Engineer: The target is the hydrogenase assembly chaperone HypC/HupF, and the binder is a 94-residue helical minibinder.

Target sequence: MCLGIPGQLVEIVDADQHLAKVDVSGVRRTISIRLVAEEGPRVGDWVLVHVGFAMAKIDEVEAMRTLEAVEKLGQAYLDEVEAFGSSPSP

Starting binder: SRFERKVRKLIEKIKKASPKERKELLLELIRVVNEETFGDEEIVNENEKEAKEELEGGGEEDLLIPLIAYFKSDPHEREFAEELKKIKDSIENQ

Here is the predicted structure of the unmutated complex.
Amino acid sequence: MCLGIPGQLVEIVDADQHLAKVDVSGVRRTISIRLVAEEGPRVGDWVLVHVGFAMAKIDEVEAMRTLEAVEKLGQAYLDEVEAFGSSPSP
Amino acid sequence: SRFERKVRKLIEKIKKASPKERKELLLELIRVVNEETFGDEEIVNENEKEAKEELEGGGEEDLLIPLIAYFKSDPHEREFAEELKKIKDSIENQ
């Protein structure tokens, strides 16, 4: 199944070309909403982003759960890197 | 039509490819679709990098699913979606 990172739509850049900007953890990216166009995506909606495309529209609760899970995995990775290969000099 | 010629050529190569070659061809198809969609080299390069990382984890289906959806969303391009779906089904049966 397709995996994606949650992002919030902040701008419809070109409705005819299905281009929009999404905010993914503070980083703004241009994506295509072509795959979810029939669901009527609007600024403020949450989507799962994968290889440049909004793959699905998700609600805010699921977006927050997914972001929390991603942060938890990211923190575990950072903790492991620091424990295993901590640099003696930064 | 130049885009469609590129896509058709890639799909024909994917049909004949070994599993290893198929991953690289799917990555190229992702790039071709991104070039058509965005026209911005930095956006295309970022998305290709993400796709490369997924293929290193063995995720051909992760690339096939968005490609099938992409071509299915435009009536003019639905034949490509159908061919990619056959390829995806073929992978599952191997």

Where is the site?

Analyst: It spans strand residues of the target, including Leu19, Thr30 to Ser32, His50, Phe53 and Met55, and its loop residues Leu3, Arg34, Leu35, Val51 and Gly52. All the structures and binding effects we discuss are computed predictions, not measurements.

Engineer: Is the binder's F38A variant worth pursuing?

Analyst: No, it is predicted to bind far worse. Phe38, on helix 2, rests against the target's Leu19, Ile31, Ser32 and Gly52. Alanine leaves only a methyl to cover that patch, and no reliable binding mode emerges.

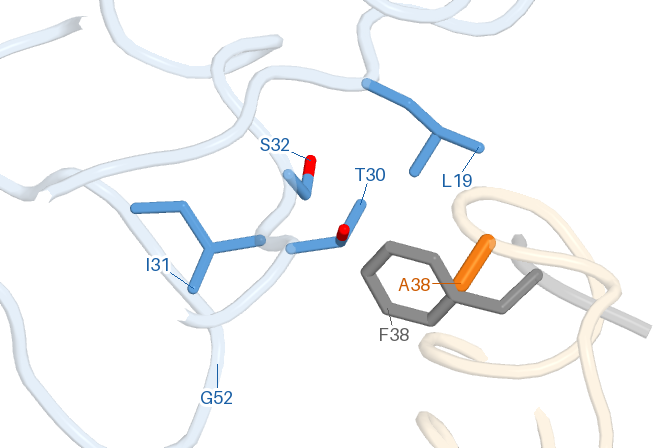
F38A, with the old side chain gray, the new one orange, and target Leu19, Ile31, Ser32 and Gly52 blue. Dashes in these pictures mark polar contacts in a single prediction; the discussion ignores those that don't recur across predictions.

Engineer: Would dropping F38N mean missing a better binder?

Analyst: No, predicted binding declines steeply, and the binder's placement becomes uncertain. Small, polar asparagine is probably a poor substitute for a ring lying against the target's Leu19 and Ile31.

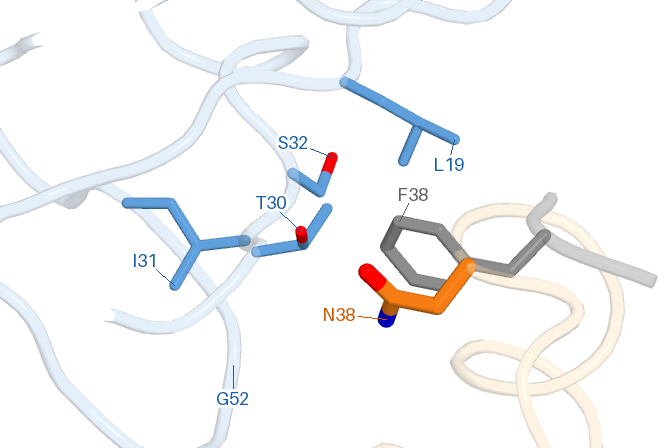
F38N beside target Leu19, Ile31, Ser32 and Gly52.

Engineer: Would D62N outcompete the starting design?

Analyst: Plausibly yes; it is predicted to bind better and becomes the incumbent. This helix 4 position loses its negative charge but keeps its backbone hydrogen bond with target His50. Elsewhere, binder Ile65 gains contact with target Leu3, while binder Glu54 loses its hydrogen bond to His50. The added nonpolar contact may be what helps.

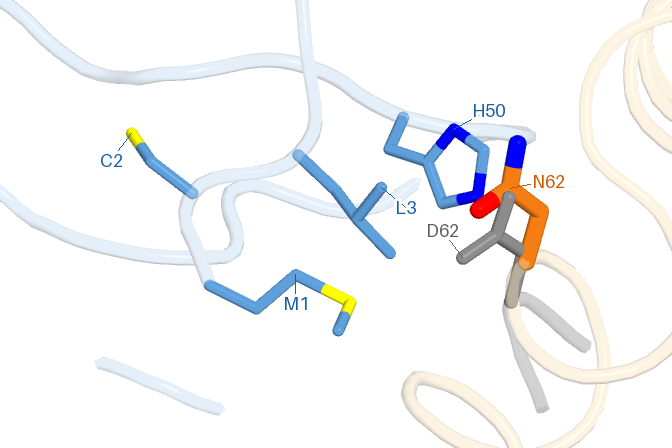
D62N near target Met1, Cys2, Leu3 and His50.

Engineer: Should T37V be avoided?

Analyst: Yes, modelled binding drops. Valine replaces threonine's hydroxyl with a methyl and still meets target Phe53, but the binder's Val33, a turn away on helix 2, loses touch with that ring. The shared fit seems to suffer.

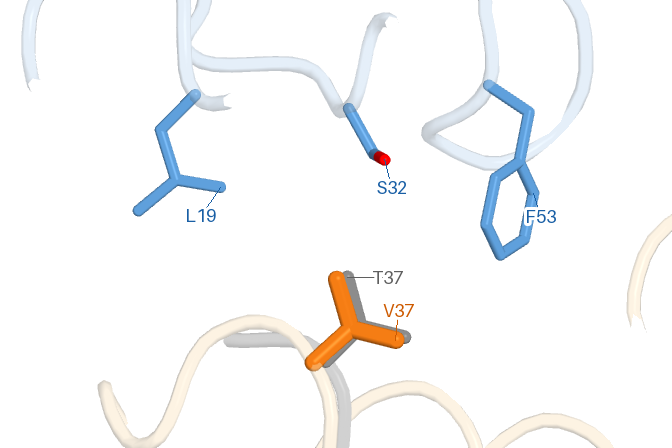
T37V with target Leu19, Ser32 and Phe53.

Engineer: Describe the binding consequence of A69I.

Analyst: Decline, and the predicted drop is large. Either side chain reaches target Leu35 from helix 4, but with isoleucine, binder Ile65 parts from target Leu3. The branched bulk may keep the helix from sitting close.

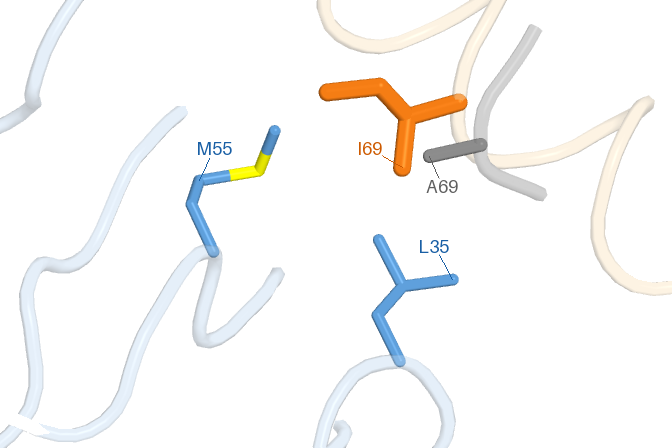
A69I beside target Leu35 and Met55.

Engineer: Is S73Y worth pursuing?

Analyst: No, it is expected to bind much worse. Ser73, on helix 4, hydrogen-bonds to target Arg34. Tyrosine instead leans on that arginine and bonds to target His18, which apparently doesn't repay losing a small, well-placed hydroxyl.

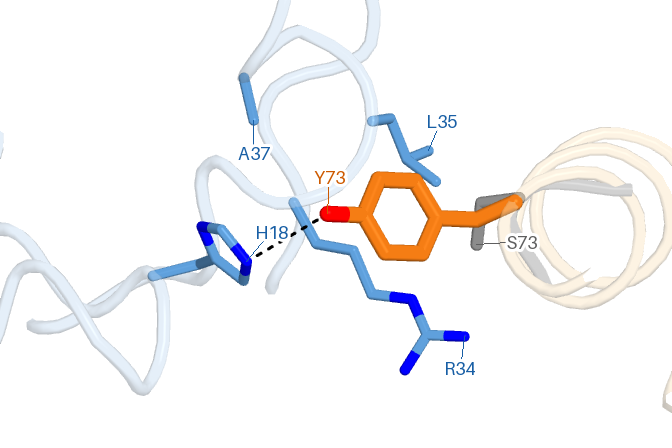
S73Y among target His18, Arg34 and Leu35.

Engineer: If I set N47F aside, do I miss a better binder?

Analyst: No, computed binding falls sharply. Asn47, on helix 3, lies against target Val51, and with phenylalanine there is no dependable docked arrangement. Valine is a nonpolar neighbor, but there may be no room for a ring.

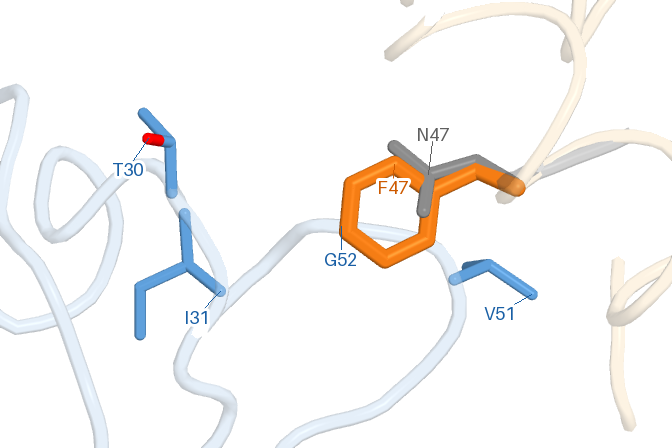
N47F laid onto the incumbent's pose, near target Thr30, Ile31, Val51 and Gly52.

Engineer: Would F38Q outcompete the incumbent?

Analyst: No, it is predicted to lose badly, without settling convincingly on the target. Glutamine is longer than asparagine, but its amide presumably can't replace the broad nonpolar face against target Leu19 and Ile31 either.

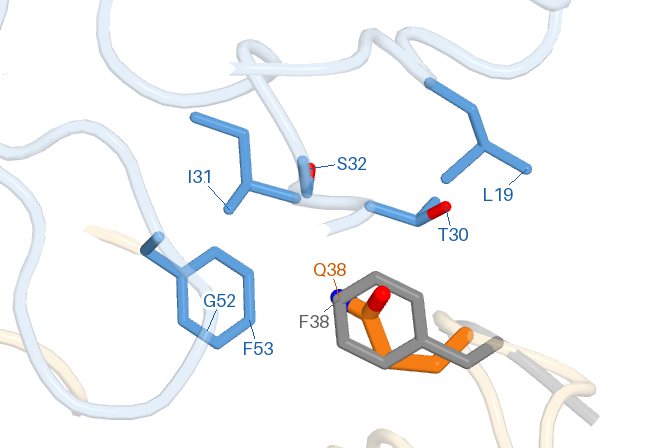
F38Q overlaid on the incumbent's pose, with target Leu19, Ile31, Ser32 and Gly52.

Engineer: Should D74E be avoided?

Analyst: Not necessarily; the prediction is neutral. Asp74, in a binder loop, only grazes target Arg34 in the incumbent. The longer glutamate lies against it and forms a salt bridge, though exposed ion pairs often gain little over contact with water. Asp74 stays.

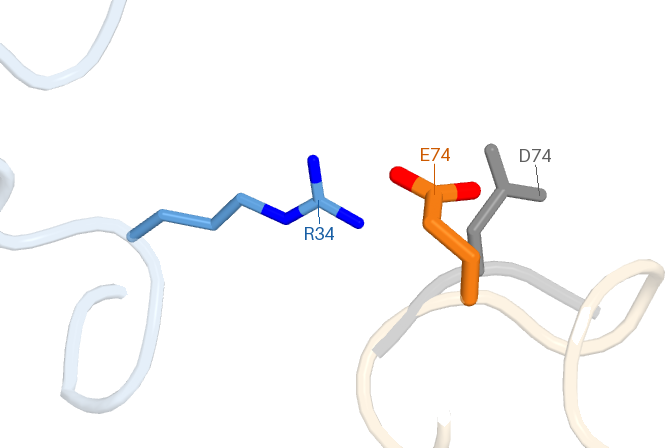
D74E beside target Arg34.

Engineer: What effect does I30L have on binding?

Analyst: None, or nearly so, as modelled. Leucine turns a glancing contact between helix 2 and target Val51 into real packing, but binder Thr37 comes away from target Phe53. The changes may cancel, and Ile30 stays.

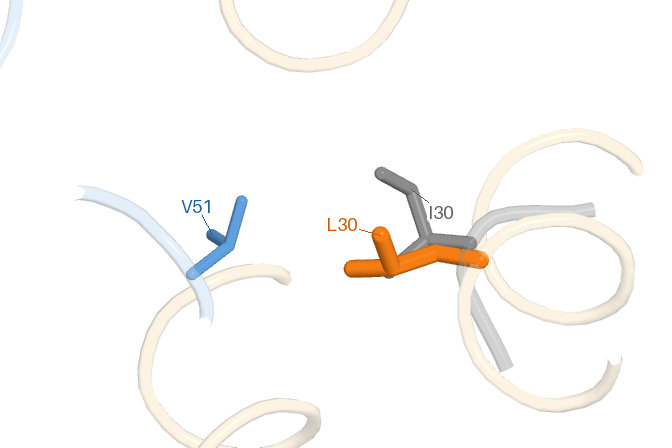
I30L beside target Val51.

Engineer: Is S73D worth taking further?

Analyst: No, predicted binding is weaker. Serine's hydrogen bond to target Arg34 becomes a salt bridge, which looks attractive, so the contacts alone don't explain it. Possibly another acid is unwelcome near the binder's Asp74 and Glu77.

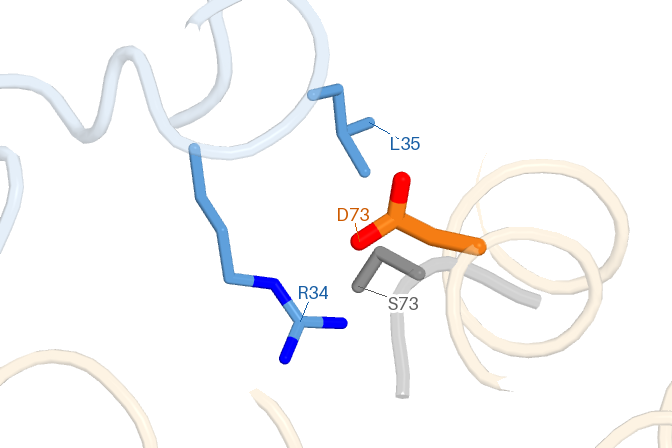
S73D with target Arg34 and Leu35.

Engineer: Would leaving out F38P cost me a better binder?

Analyst: No, binding is computed to be far poorer, with no trustworthy placement. Proline removes the ring that covers target Leu19 and Ile31 and, lacking a backbone amide hydrogen, may also distort helix 2.

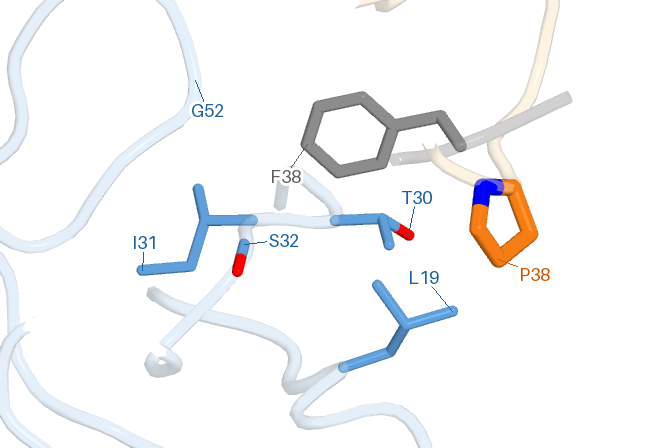
F38P laid onto the incumbent's pose, near target Leu19, Ile31, Ser32 and Gly52.

Engineer: Would E50F beat the incumbent to the target?

Analyst: No, it is expected to lose by a wide margin. Binder Glu50, on helix 3, rests on target Val51 and hydrogen-bonds to its backbone. A phenyl ring can't make that bond, which may be why the complex becomes ill-defined.

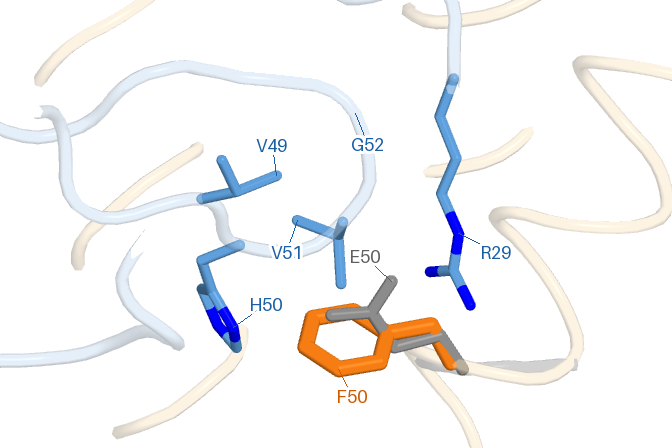
E50F overlaid on the incumbent's pose, with target Arg29, His50 and Val51.

Engineer: Is A51G a mutation to avoid?

Analyst: Yes, predicted binding drops heavily. Binder Ala51 hardly meets target Val51, and the same goes for glycine, yet the binder shifts on the target. Glycine's flexibility may loosen helix 3, so a residue can matter with little direct contact.

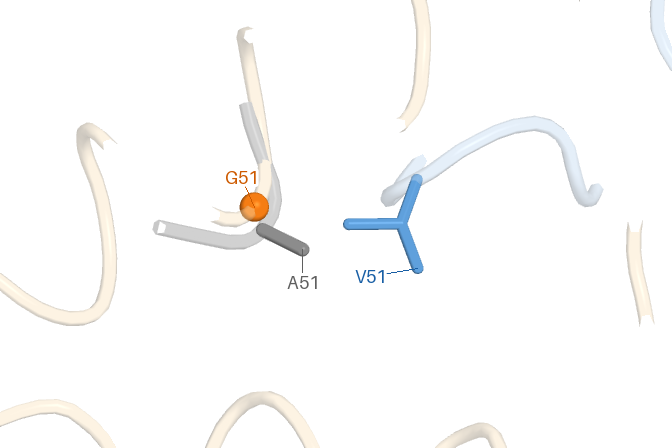
A51G near target Val51.

Engineer: Give me a verdict on I65R.

Analyst: Decline, by prediction. Ile65 makes nonpolar contact from helix 4 to target Leu3, whereas arginine merely brushes the target's Met1 and Cys2. Binder Thr37 also loses target Phe53. A long, charged side chain seems ill suited here.

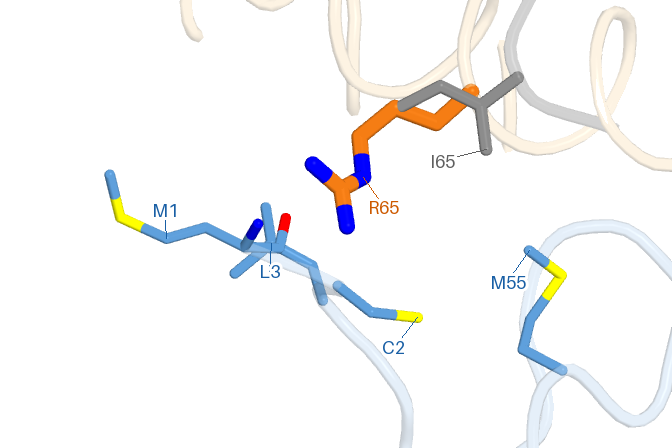
I65R among target Met1, Cys2, Leu3 and Met55.

Engineer: Is P66T worth pursuing?

Analyst: Yes, it is predicted to bind better, and joins D62N in the incumbent. Pro66, on helix 4, sits against the target's His50, Val51 and Met55. Threonine keeps the latter two contacts and hydrogen-bonds to His50, and binder Glu54 regains its own bond to that histidine. Binder Asn62 gives up its backbone bond there, and binder Ala69 leaves target Leu35. Having both a methyl and a hydroxyl probably suits this mixed surface.

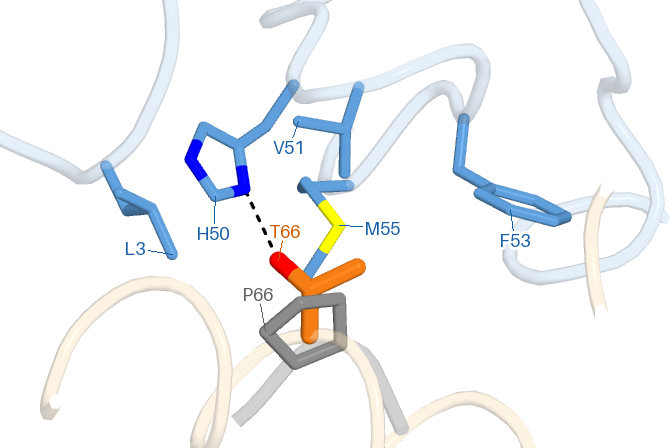
P66T with target His50, Val51 and Met55.

Engineer: Would skipping V33I mean missing a better binder?

Analyst: No, modelled binding is about the same. Both side chains reach target Phe53 from helix 2, and the extra carbon finds no new partner. Val33 stays.

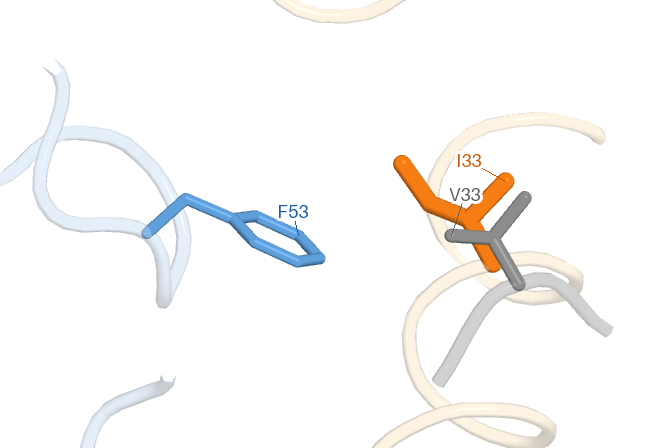
V33I beside target Phe53.

Engineer: Would the reversal, N62D, outcompete the incumbent?

Analyst: Plausibly not; they look evenly matched in the prediction, so Asn62 stays. With Thr66 in the binder, either residue lies against target Leu3. Elsewhere, binder Glu46 gains a salt bridge with target Arg29, while binder Glu50 nears the like-charged target Glu80, perhaps offsetting it. Asparagine's advantage at the earlier step seems to depend on its surroundings.

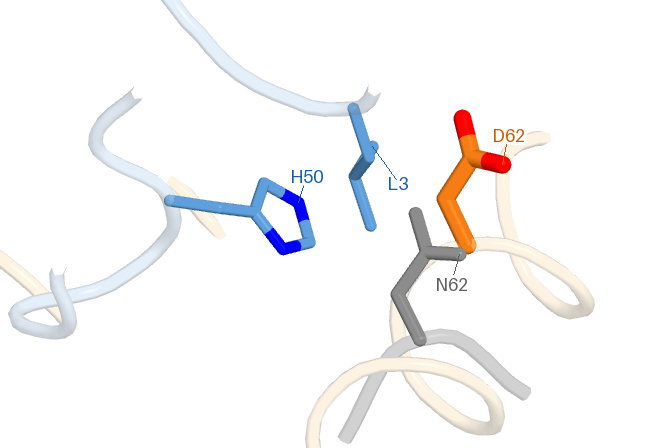
N62D near target Leu3 and His50.

Engineer: Should L63K be avoided?

Analyst: Yes, computed binding drops. Leu63, on helix 4, scarcely reaches the target's His50 and Val51. Lysine contacts both and hydrogen-bonds to His50, but binder Glu54 stops resting on that histidine. Partly burying a charge may cost more than the new contacts return.

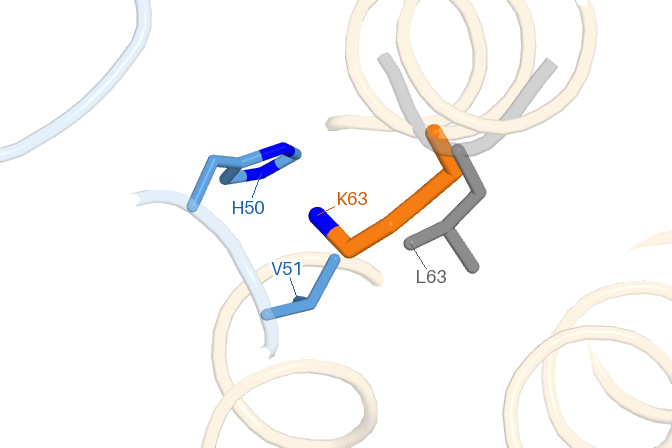
L63K beside target His50 and Val51.

Engineer: Which design is best overall?

Analyst: The one carrying D62N and P66T. It is predicted to bind far better than the start, with a confidently modelled interface.

Final binder: SRFERKVRKLIEKIKKASPKERKELLLELIRVVNEETFGDEEIVNENEKEAKEELEGGGEENLLITLIAYFKSDPHEREFAEELKKIKDSIENQ

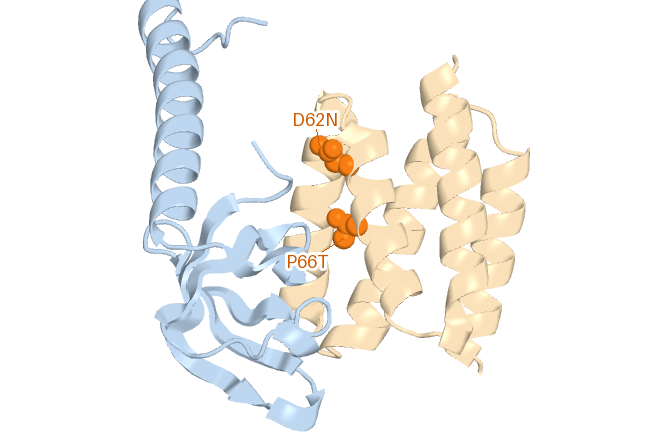
The final complex, with the target pale blue, the binder pale orange, and the D62N and P66T side chains as orange spheres.

Engineer: So what does this target want from a binder?

Analyst: On helix 2, the predictions favor aromatic Phe38 over the target's Leu19 and Ile31, with Val33 or isoleucine, alongside Thr37, against target Phe53. On helix 3, they favor Asn47 and Glu50 at target Val51, and Glu54 bonding to target His50. On helix 4, Thr66 supplies both packing and another bond to His50, while nonpolar Ile65 covers target Leu3. With Thr66 present, binder position 62 takes asparagine or aspartate. Target Arg34 is met by the binder's small, polar Ser73 and acidic Glu77.

The predictions disfavor losing the ring at binder position 38, adding bulk at 47, 50, 69 or 73, placing valine at 37 or glycine at 51, and introducing a positive charge at 63 or 65 or a negative one at 73. A new hydrogen bond or salt bridge alone is no assurance of better predicted binding.